# Fitting a minibinder to the helices of an ANTAR domain-containing protein

How can a small protein cover a helical surface where nonpolar side chains lie beside a histidine and several acidic groups? Burying hydrocarbon is generally favorable, but polar groups stripped of water need new partners. Here that surface belongs to an ANTAR domain-containing protein from Mycobacterium, and the binder is an 85-residue miniprotein.

Target sequence: MLDLIEGRQQHGQDDLESALKQVNDANVEMVPGARGAGITMLDASGSIMTLGATRDEVRRLDDAQRATGEGPCLSAAWEQHTLHIENLATEQRWPRFCEAALDRTPVRSVLSFRLFADKNTLAALNFQAPLPGVFDQDSIEAGLLVAAHTMVAWNLVSRERQFRSALASRDVIGQAKGILMERFDINAAAFELLKRLSQDTNTRISVIAEKVVGADNRVD

Starting binder sequence: SDDDKRIKRIMKVFIKFMKIFLKIVFGKKDSEELVEILEKIGKKLNPDHFDKLLDFQDVFNDMLLNGASKDEIKELIEDFLKEVE

The structures and binding effects described here are a computer model's plausible estimates, and none has been measured. Each design makes replacements in the working design, the best binder so far.

## The target-facing side of helix 1

Problem: Binder Phe21, in helix 1, rests against target His149, Val152, Ala153 and Leu156. What does F21V do?

Solution: The design is predicted to bind much more weakly. The binder shifts, and its Val21 only grazes target Ala153 and Leu156. Valine is nonpolar but probably too short to fill the ring's space.

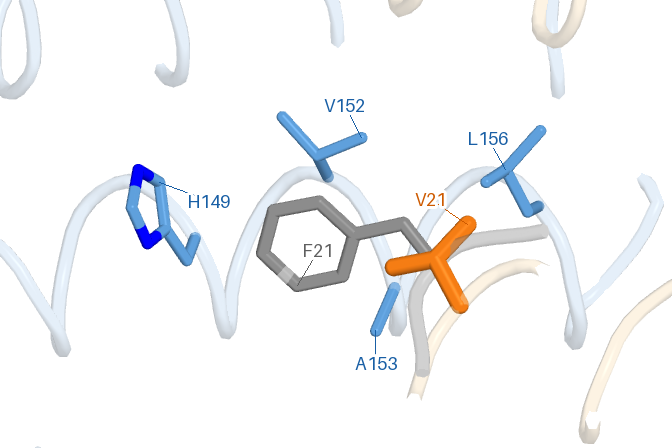
F21V, with the old side chain in gray, the new one in orange, and target His149, Val152, Ala153 and Leu156 in blue. Each close-up shows one of several predicted models, with close polar atoms joined by dashes; some don't hold up in repeat predictions, and the text doesn't count them.

Problem: In helix 1, binder Phe17 touches target Val146 and His149, while binder Ile24 touches target Ala19 and Ala153. How do F17W and I24V fare together?

Solution: Much weaker binding is predicted. Binder Trp17 adds target Val23, Asn27 and Met30 to the old contacts, and binder Val24 moves to target Leu156 and Val157. The larger ring or the shorter aliphatic chain may seat the helix poorly, despite the added contacts.

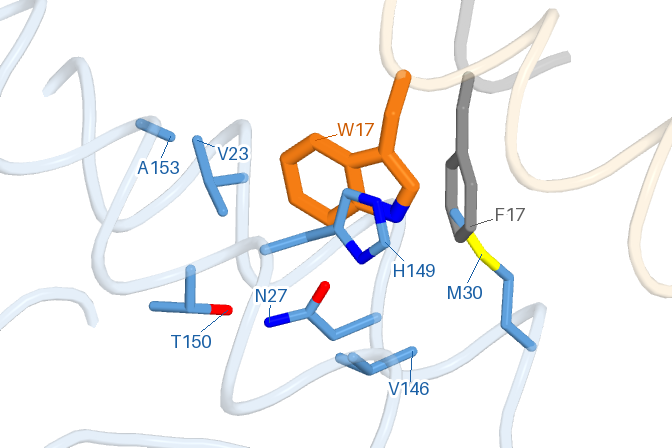
F17W among target Val23, Asn27, Met30, Val146 and His149.

Problem: Binder Phe14 lies against target Leu145 and His149, and binder Phe17 against target Val146 and His149. What follows from F14Q with F17Q?

Solution: This pair is expected to bind far more weakly. Binder Gln14 has no lasting contact, while binder Gln17 hydrogen-bonds to target His149. That bond and a new salt bridge from binder Arg6 to target Asp138 apparently cannot repay the lost nonpolar surface.

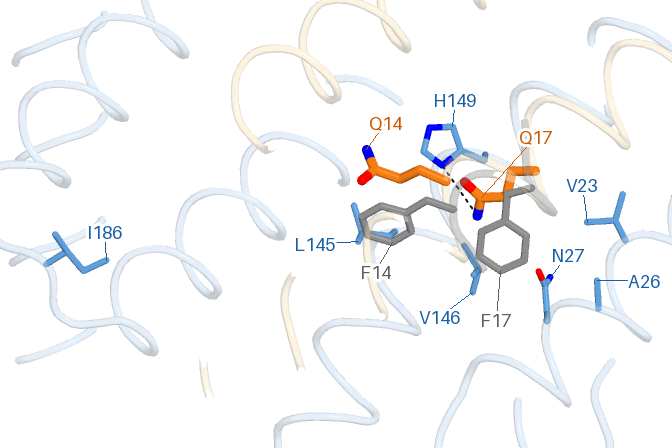
F14Q and F17Q near target Leu145, Val146 and His149.

Problem: Also in helix 1, binder Ile10 meets target Leu145, and binder Ile20 meets target Gln22. What happens with I10Y and I20T?

Solution: The design is predicted to bind more weakly. Binder Tyr10 hydrogen-bonds to target Glu141 and touches Leu145, Leu180 and Phe184, but binder Thr20 merely brushes target Val23. Poorer packing at position 20, or the accompanying shift of the binder, may outweigh the new contacts.

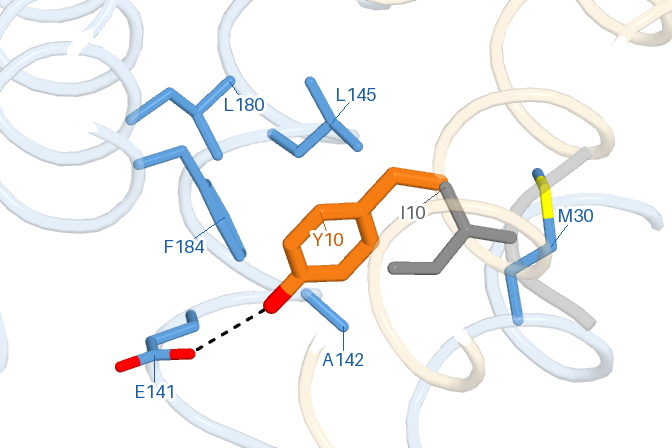
I10Y with target Glu141, Leu145, Leu180 and Phe184.

## Helix 3 and the rings of helix 1

Problem: Binder Asp48 and Leu54, in helix 3, have no consistent contact with the target. What do D48G and L54E do?

Solution: The pair is predicted to bind more tightly, and both replacements enter the working design. Neither new residue holds a target contact, so the contacts offer no direct explanation. As the binder resettles, its Ile24 gains target Leu156 and its Phe14 loses target Leu145.

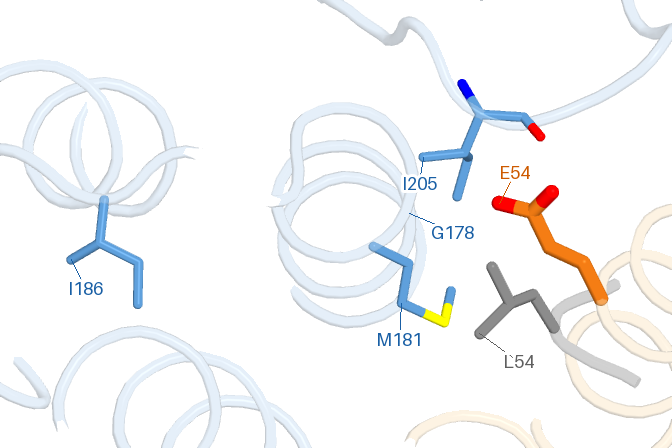
L54E with target Gly178, Met181, Ile186 and Ile205.

Problem: Binder Phe21 covers target His149, Val152, Ala153 and Leu156, and binder Val25, a turn further on, shares Leu156. How does F21E with V25P compare?

Solution: Predicted binding is much weaker. Binder Glu21 keeps only target Val152 and Leu156, and binder Pro25 skims target Glu160. A charge on a nonpolar patch and a proline in a helix are both plausible costs.

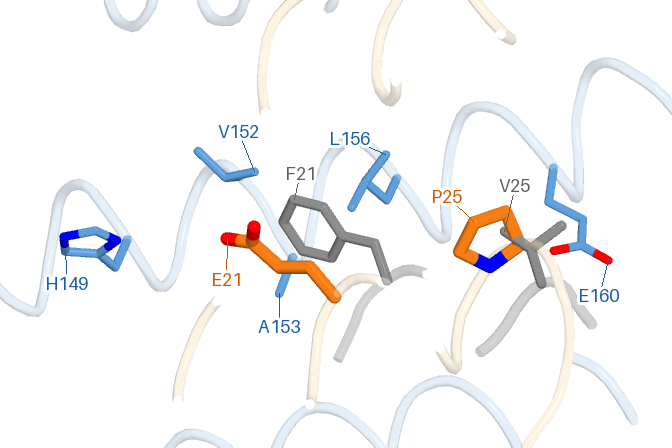
F21E and V25P near target Val152, Leu156 and Glu160.

Problem: Binder Phe17 now spans target Val23, Met30, Val146 and His149, while binder Glu54 has no regular partner. What comes of F17I with E54F?

Solution: The design is modelled to bind far more weakly. Binder Ile17 retains only target His149, although binder Phe54 reaches target Leu145 and Lys177. Isoleucine probably cannot bridge the target helices as the ring does, but the second replacement may contribute.

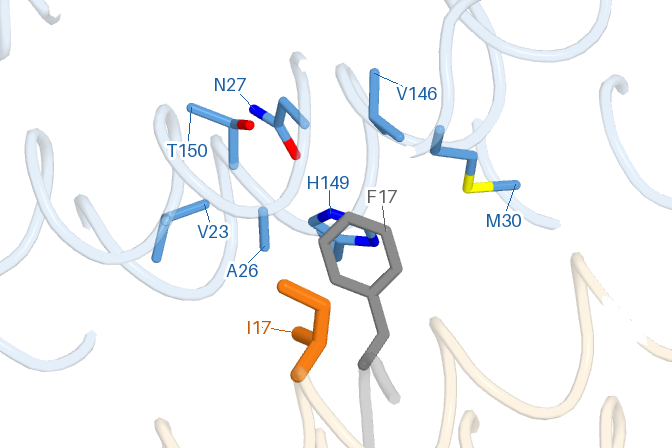
F17I among target Val23, Met30, Val146 and His149.

Problem: Binder Phe21 contacts target His149, Val152, Ala153 and Leu156. What is the effect of F21M alone?

Solution: The binder is predicted to hold much more weakly. Its Met21 reaches only target Ala153 and Leu156, and its Phe17 loses target Met30 and Val146. A flexible nonpolar chain seems a poor substitute for a flat, rigid ring here.

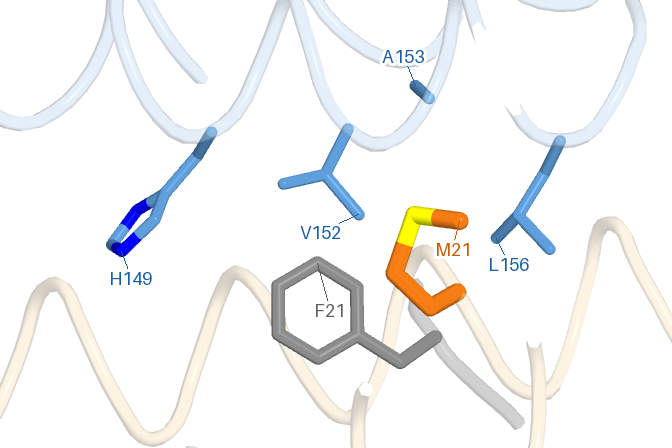
F21M beside target His149, Val152, Ala153 and Leu156.

Problem: Binder Phe21 occupies the same patch around target His149, and binder Asn66, in helix 3, makes a backbone hydrogen bond to target Arg159. What about F21Y with N66R?

Solution: Far weaker binding is expected. Binder Tyr21 keeps the ring's contacts and hydrogen-bonds to target His149, including its backbone, while binder Arg66 has no stable partner. Burying the hydroxyl may cost more than those bonds return, or the lost bond at position 66 may matter.

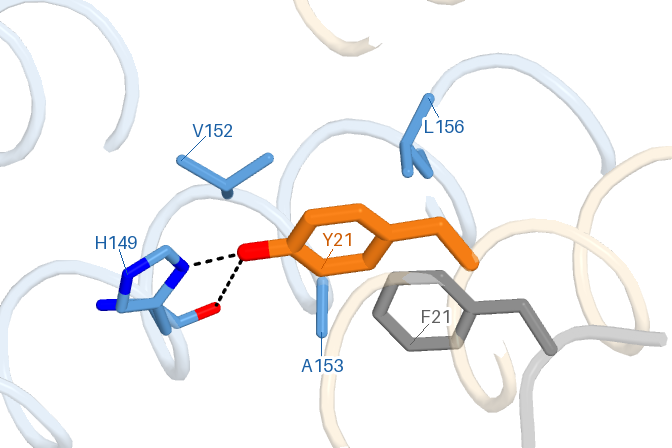
F21Y beside target His149, Val152, Ala153 and Leu156.

Problem: Binder Asp62, in helix 3, makes no sustained target contact. What does D62S change?

Solution: Predicted binding is essentially unchanged, and the working design keeps its Asp62. The serine also finds no partner, which suggests that this charge matters little to the interface.

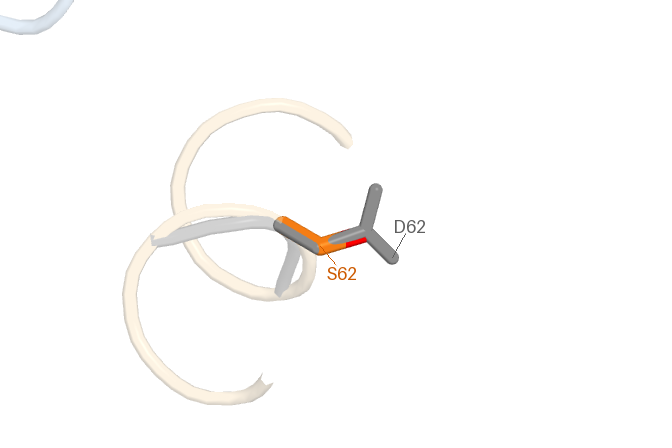
D62S, with the old binder laid onto the new pose and no target residue near enough to draw.

## Along the length of helix 1

Problem: Binder Arg6 forms a salt bridge with target Glu141, and binder Ile24 now touches target Ala153, Leu156 and Val157. What results from R6Y with I24R?

Solution: The design is predicted to bind much more weakly. It cannot be placed reliably on the target, so its contacts are unknown. Removing a salt bridge and bringing a charge to a nonpolar patch could each be responsible.

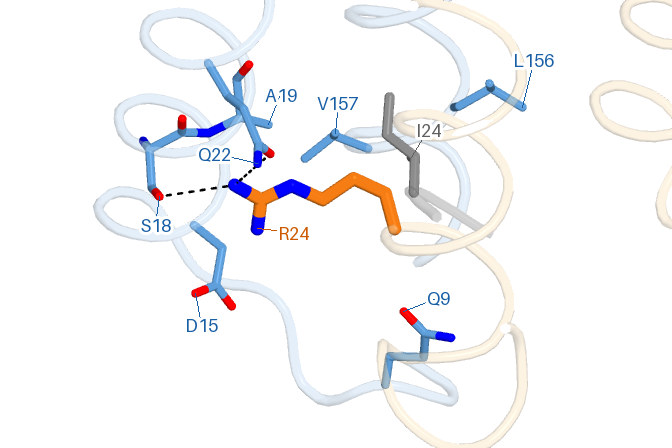
I24R with target Ala19, Gln22, Leu156 and Val157.

Problem: Binder Arg9 pairs with the charges of target Asp138 and Glu141, while binder Glu54 lacks a steady partner. How do R9I and E54A fare?

Solution: Together they are expected to bind more weakly. Neither new residue engages the target, and binder Ile24 slips off target Ala153 and Leu156. The lost salt bridges are a likely cause, though an indirect effect of E54A remains possible.

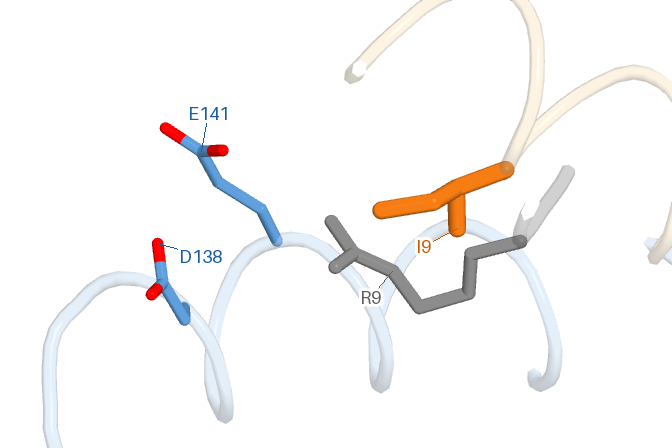
R9I near target Asp138 and Glu141.

Problem: Binder Phe17 lies across target Val23, Met30, Val146 and His149, while binder Phe50, in helix 3, now has no lasting contact. What do F17N and F50L do?

Solution: Computed binding is far weaker. Binder Asn17 offers only a hydrogen bond to target His149, and binder Leu50 stays unengaged. As with glutamine, a polar amide probably cannot replace the ring's broad contact.

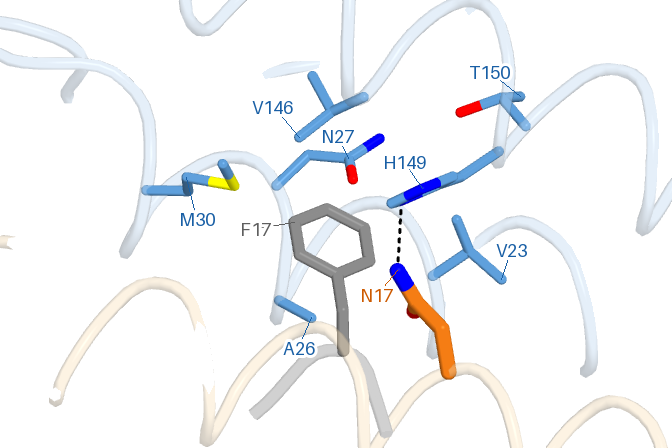
F17N among target Val23, Met30, Val146 and His149.

Problem: Binder Ile24 sits against target Ala153, Leu156 and Val157. What happens with I24L?

Solution: The design is predicted to bind more tightly and becomes the working design. Binder Leu24 keeps target Ala153 and Val157 and trades Leu156 for Ala19. Leucine has the same volume but branches further from the backbone, which may suit the space between these target helices.

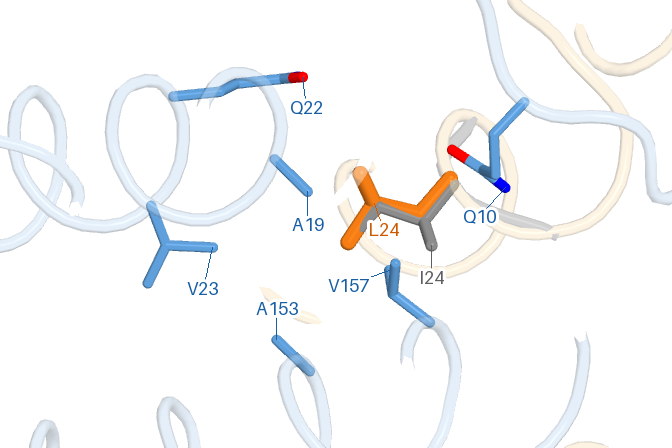
I24L near target Ala19, Ala153 and Val157, with the old binder laid onto the new pose.

## The surfaces around target Leu156 and Met30

Problem: Binder Phe21 touches target His149, Val152, Ala153 and Leu156, and binder Leu65, in helix 3, touches target Asn155 and Leu156. What follows from F21H with L65F?

Solution: Much weaker binding is predicted. Binder His21 swaps packing against target His149 for a hydrogen bond to its backbone, keeping the other contacts, while binder Phe65 touches only target Asn155. The more polar ring and the bulkier neighbor may each loosen the fit.

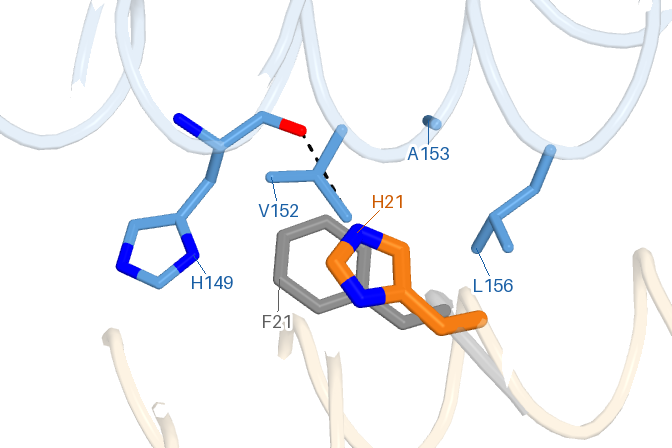
F21H beside target His149, Val152, Ala153 and Leu156.

Problem: With binder Leu65 resting on target Asn155 and Leu156, what does L65F do alone?

Solution: This design is modelled to bind more weakly. Binder Phe65 meets target Val152 and Leu156 but leaves Asn155. The ring probably fits this edge less well than leucine does.

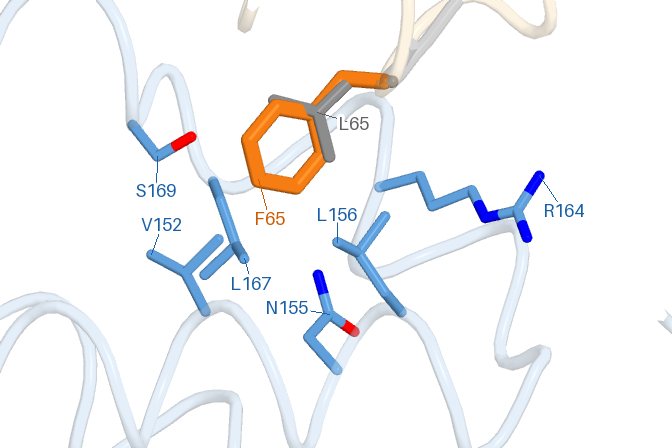
L65F near target Val152, Asn155 and Leu156, with the old binder laid onto the new pose.

Problem: Binder Phe21 covers its patch from target His149 to Leu156, and binder Phe50 now lightly brushes target Glu192. How does F21H fare with F50L?

Solution: The pair is predicted to bind more weakly. Binder His21 again bonds to the backbone of target His149 and touches Val152, Ala153 and Leu156, while binder Leu50 has no persistent contact. Histidine's polarity is a likely cost, although F21H is not tested alone.

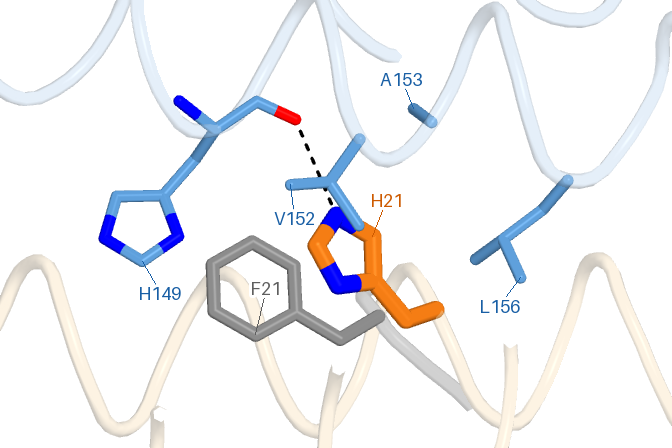
F21H with target His149, Val152, Ala153 and Leu156.

Problem: Binder Val13, in helix 1, contacts target Met30 and Leu145. What does V13I do?

Solution: The design is expected to bind about as tightly as before, and the working design keeps valine. Binder Ile13 retains those contacts and adds target Ala142. There seems to be room for the extra carbon but little reward.

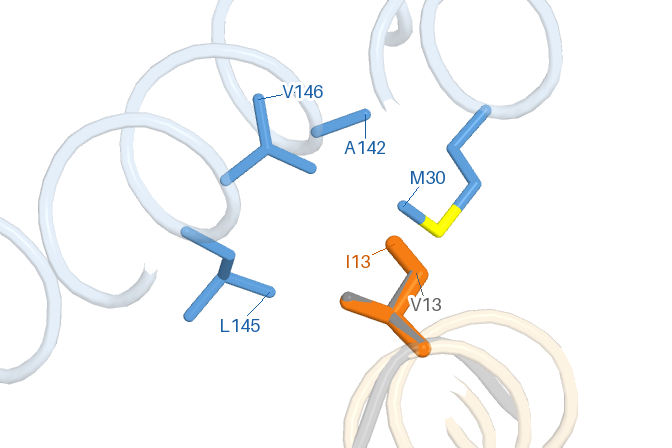
V13I near target Met30, Ala142 and Leu145, with the old binder laid onto the new pose.

## The whole interface

The best design carries D48G, L54E and I24L, and is predicted, with a confidently modelled interface, to bind much more tightly than the starting binder.

Final binder sequence: SDDDKRIKRIMKVFIKFMKIFLKLVFGKKDSEELVEILEKIGKKLNPGHFDKLEDFQDVFNDMLLNGASKDEIKELIEDFLKEVE

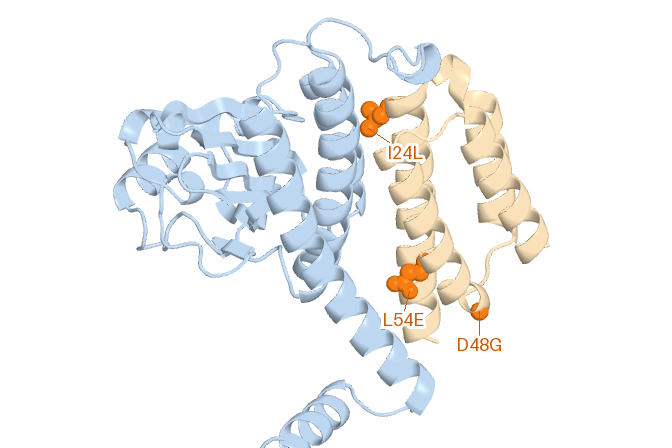
The final complex, with the target in pale blue, the binder in pale orange and the side chains that differ from the start as orange spheres.

The predictions favor a nonpolar stripe along binder helix 1, with Phe14, Phe17 and Phe21 gathered around target His149. The evidence is firmest for phenylalanine at binder position 21, where valine or methionine alone greatly weakens predicted binding. Phenylalanine also appears preferred at 17 and, less certainly, at 14, though both are replaced only in pairs. Leucine is favored over isoleucine at 24, while 13 accepts valine or isoleucine.

Around that stripe, the predictions support keeping binder Ile10 against target Leu145 and, tentatively, the binder's arginines at 6 and 9 near the target's acidic edge. In helix 3 they favor leucine over phenylalanine at 65, and Gly48 with Glu54 as a pair, for reasons the contacts leave open.

They disfavor designs that shrink the central rings, make them polar, or bring charge or proline into the nonpolar stripe. Added hydrogen bonds to target His149 do not rescue any such design, so close nonpolar fit appears to matter more at this site.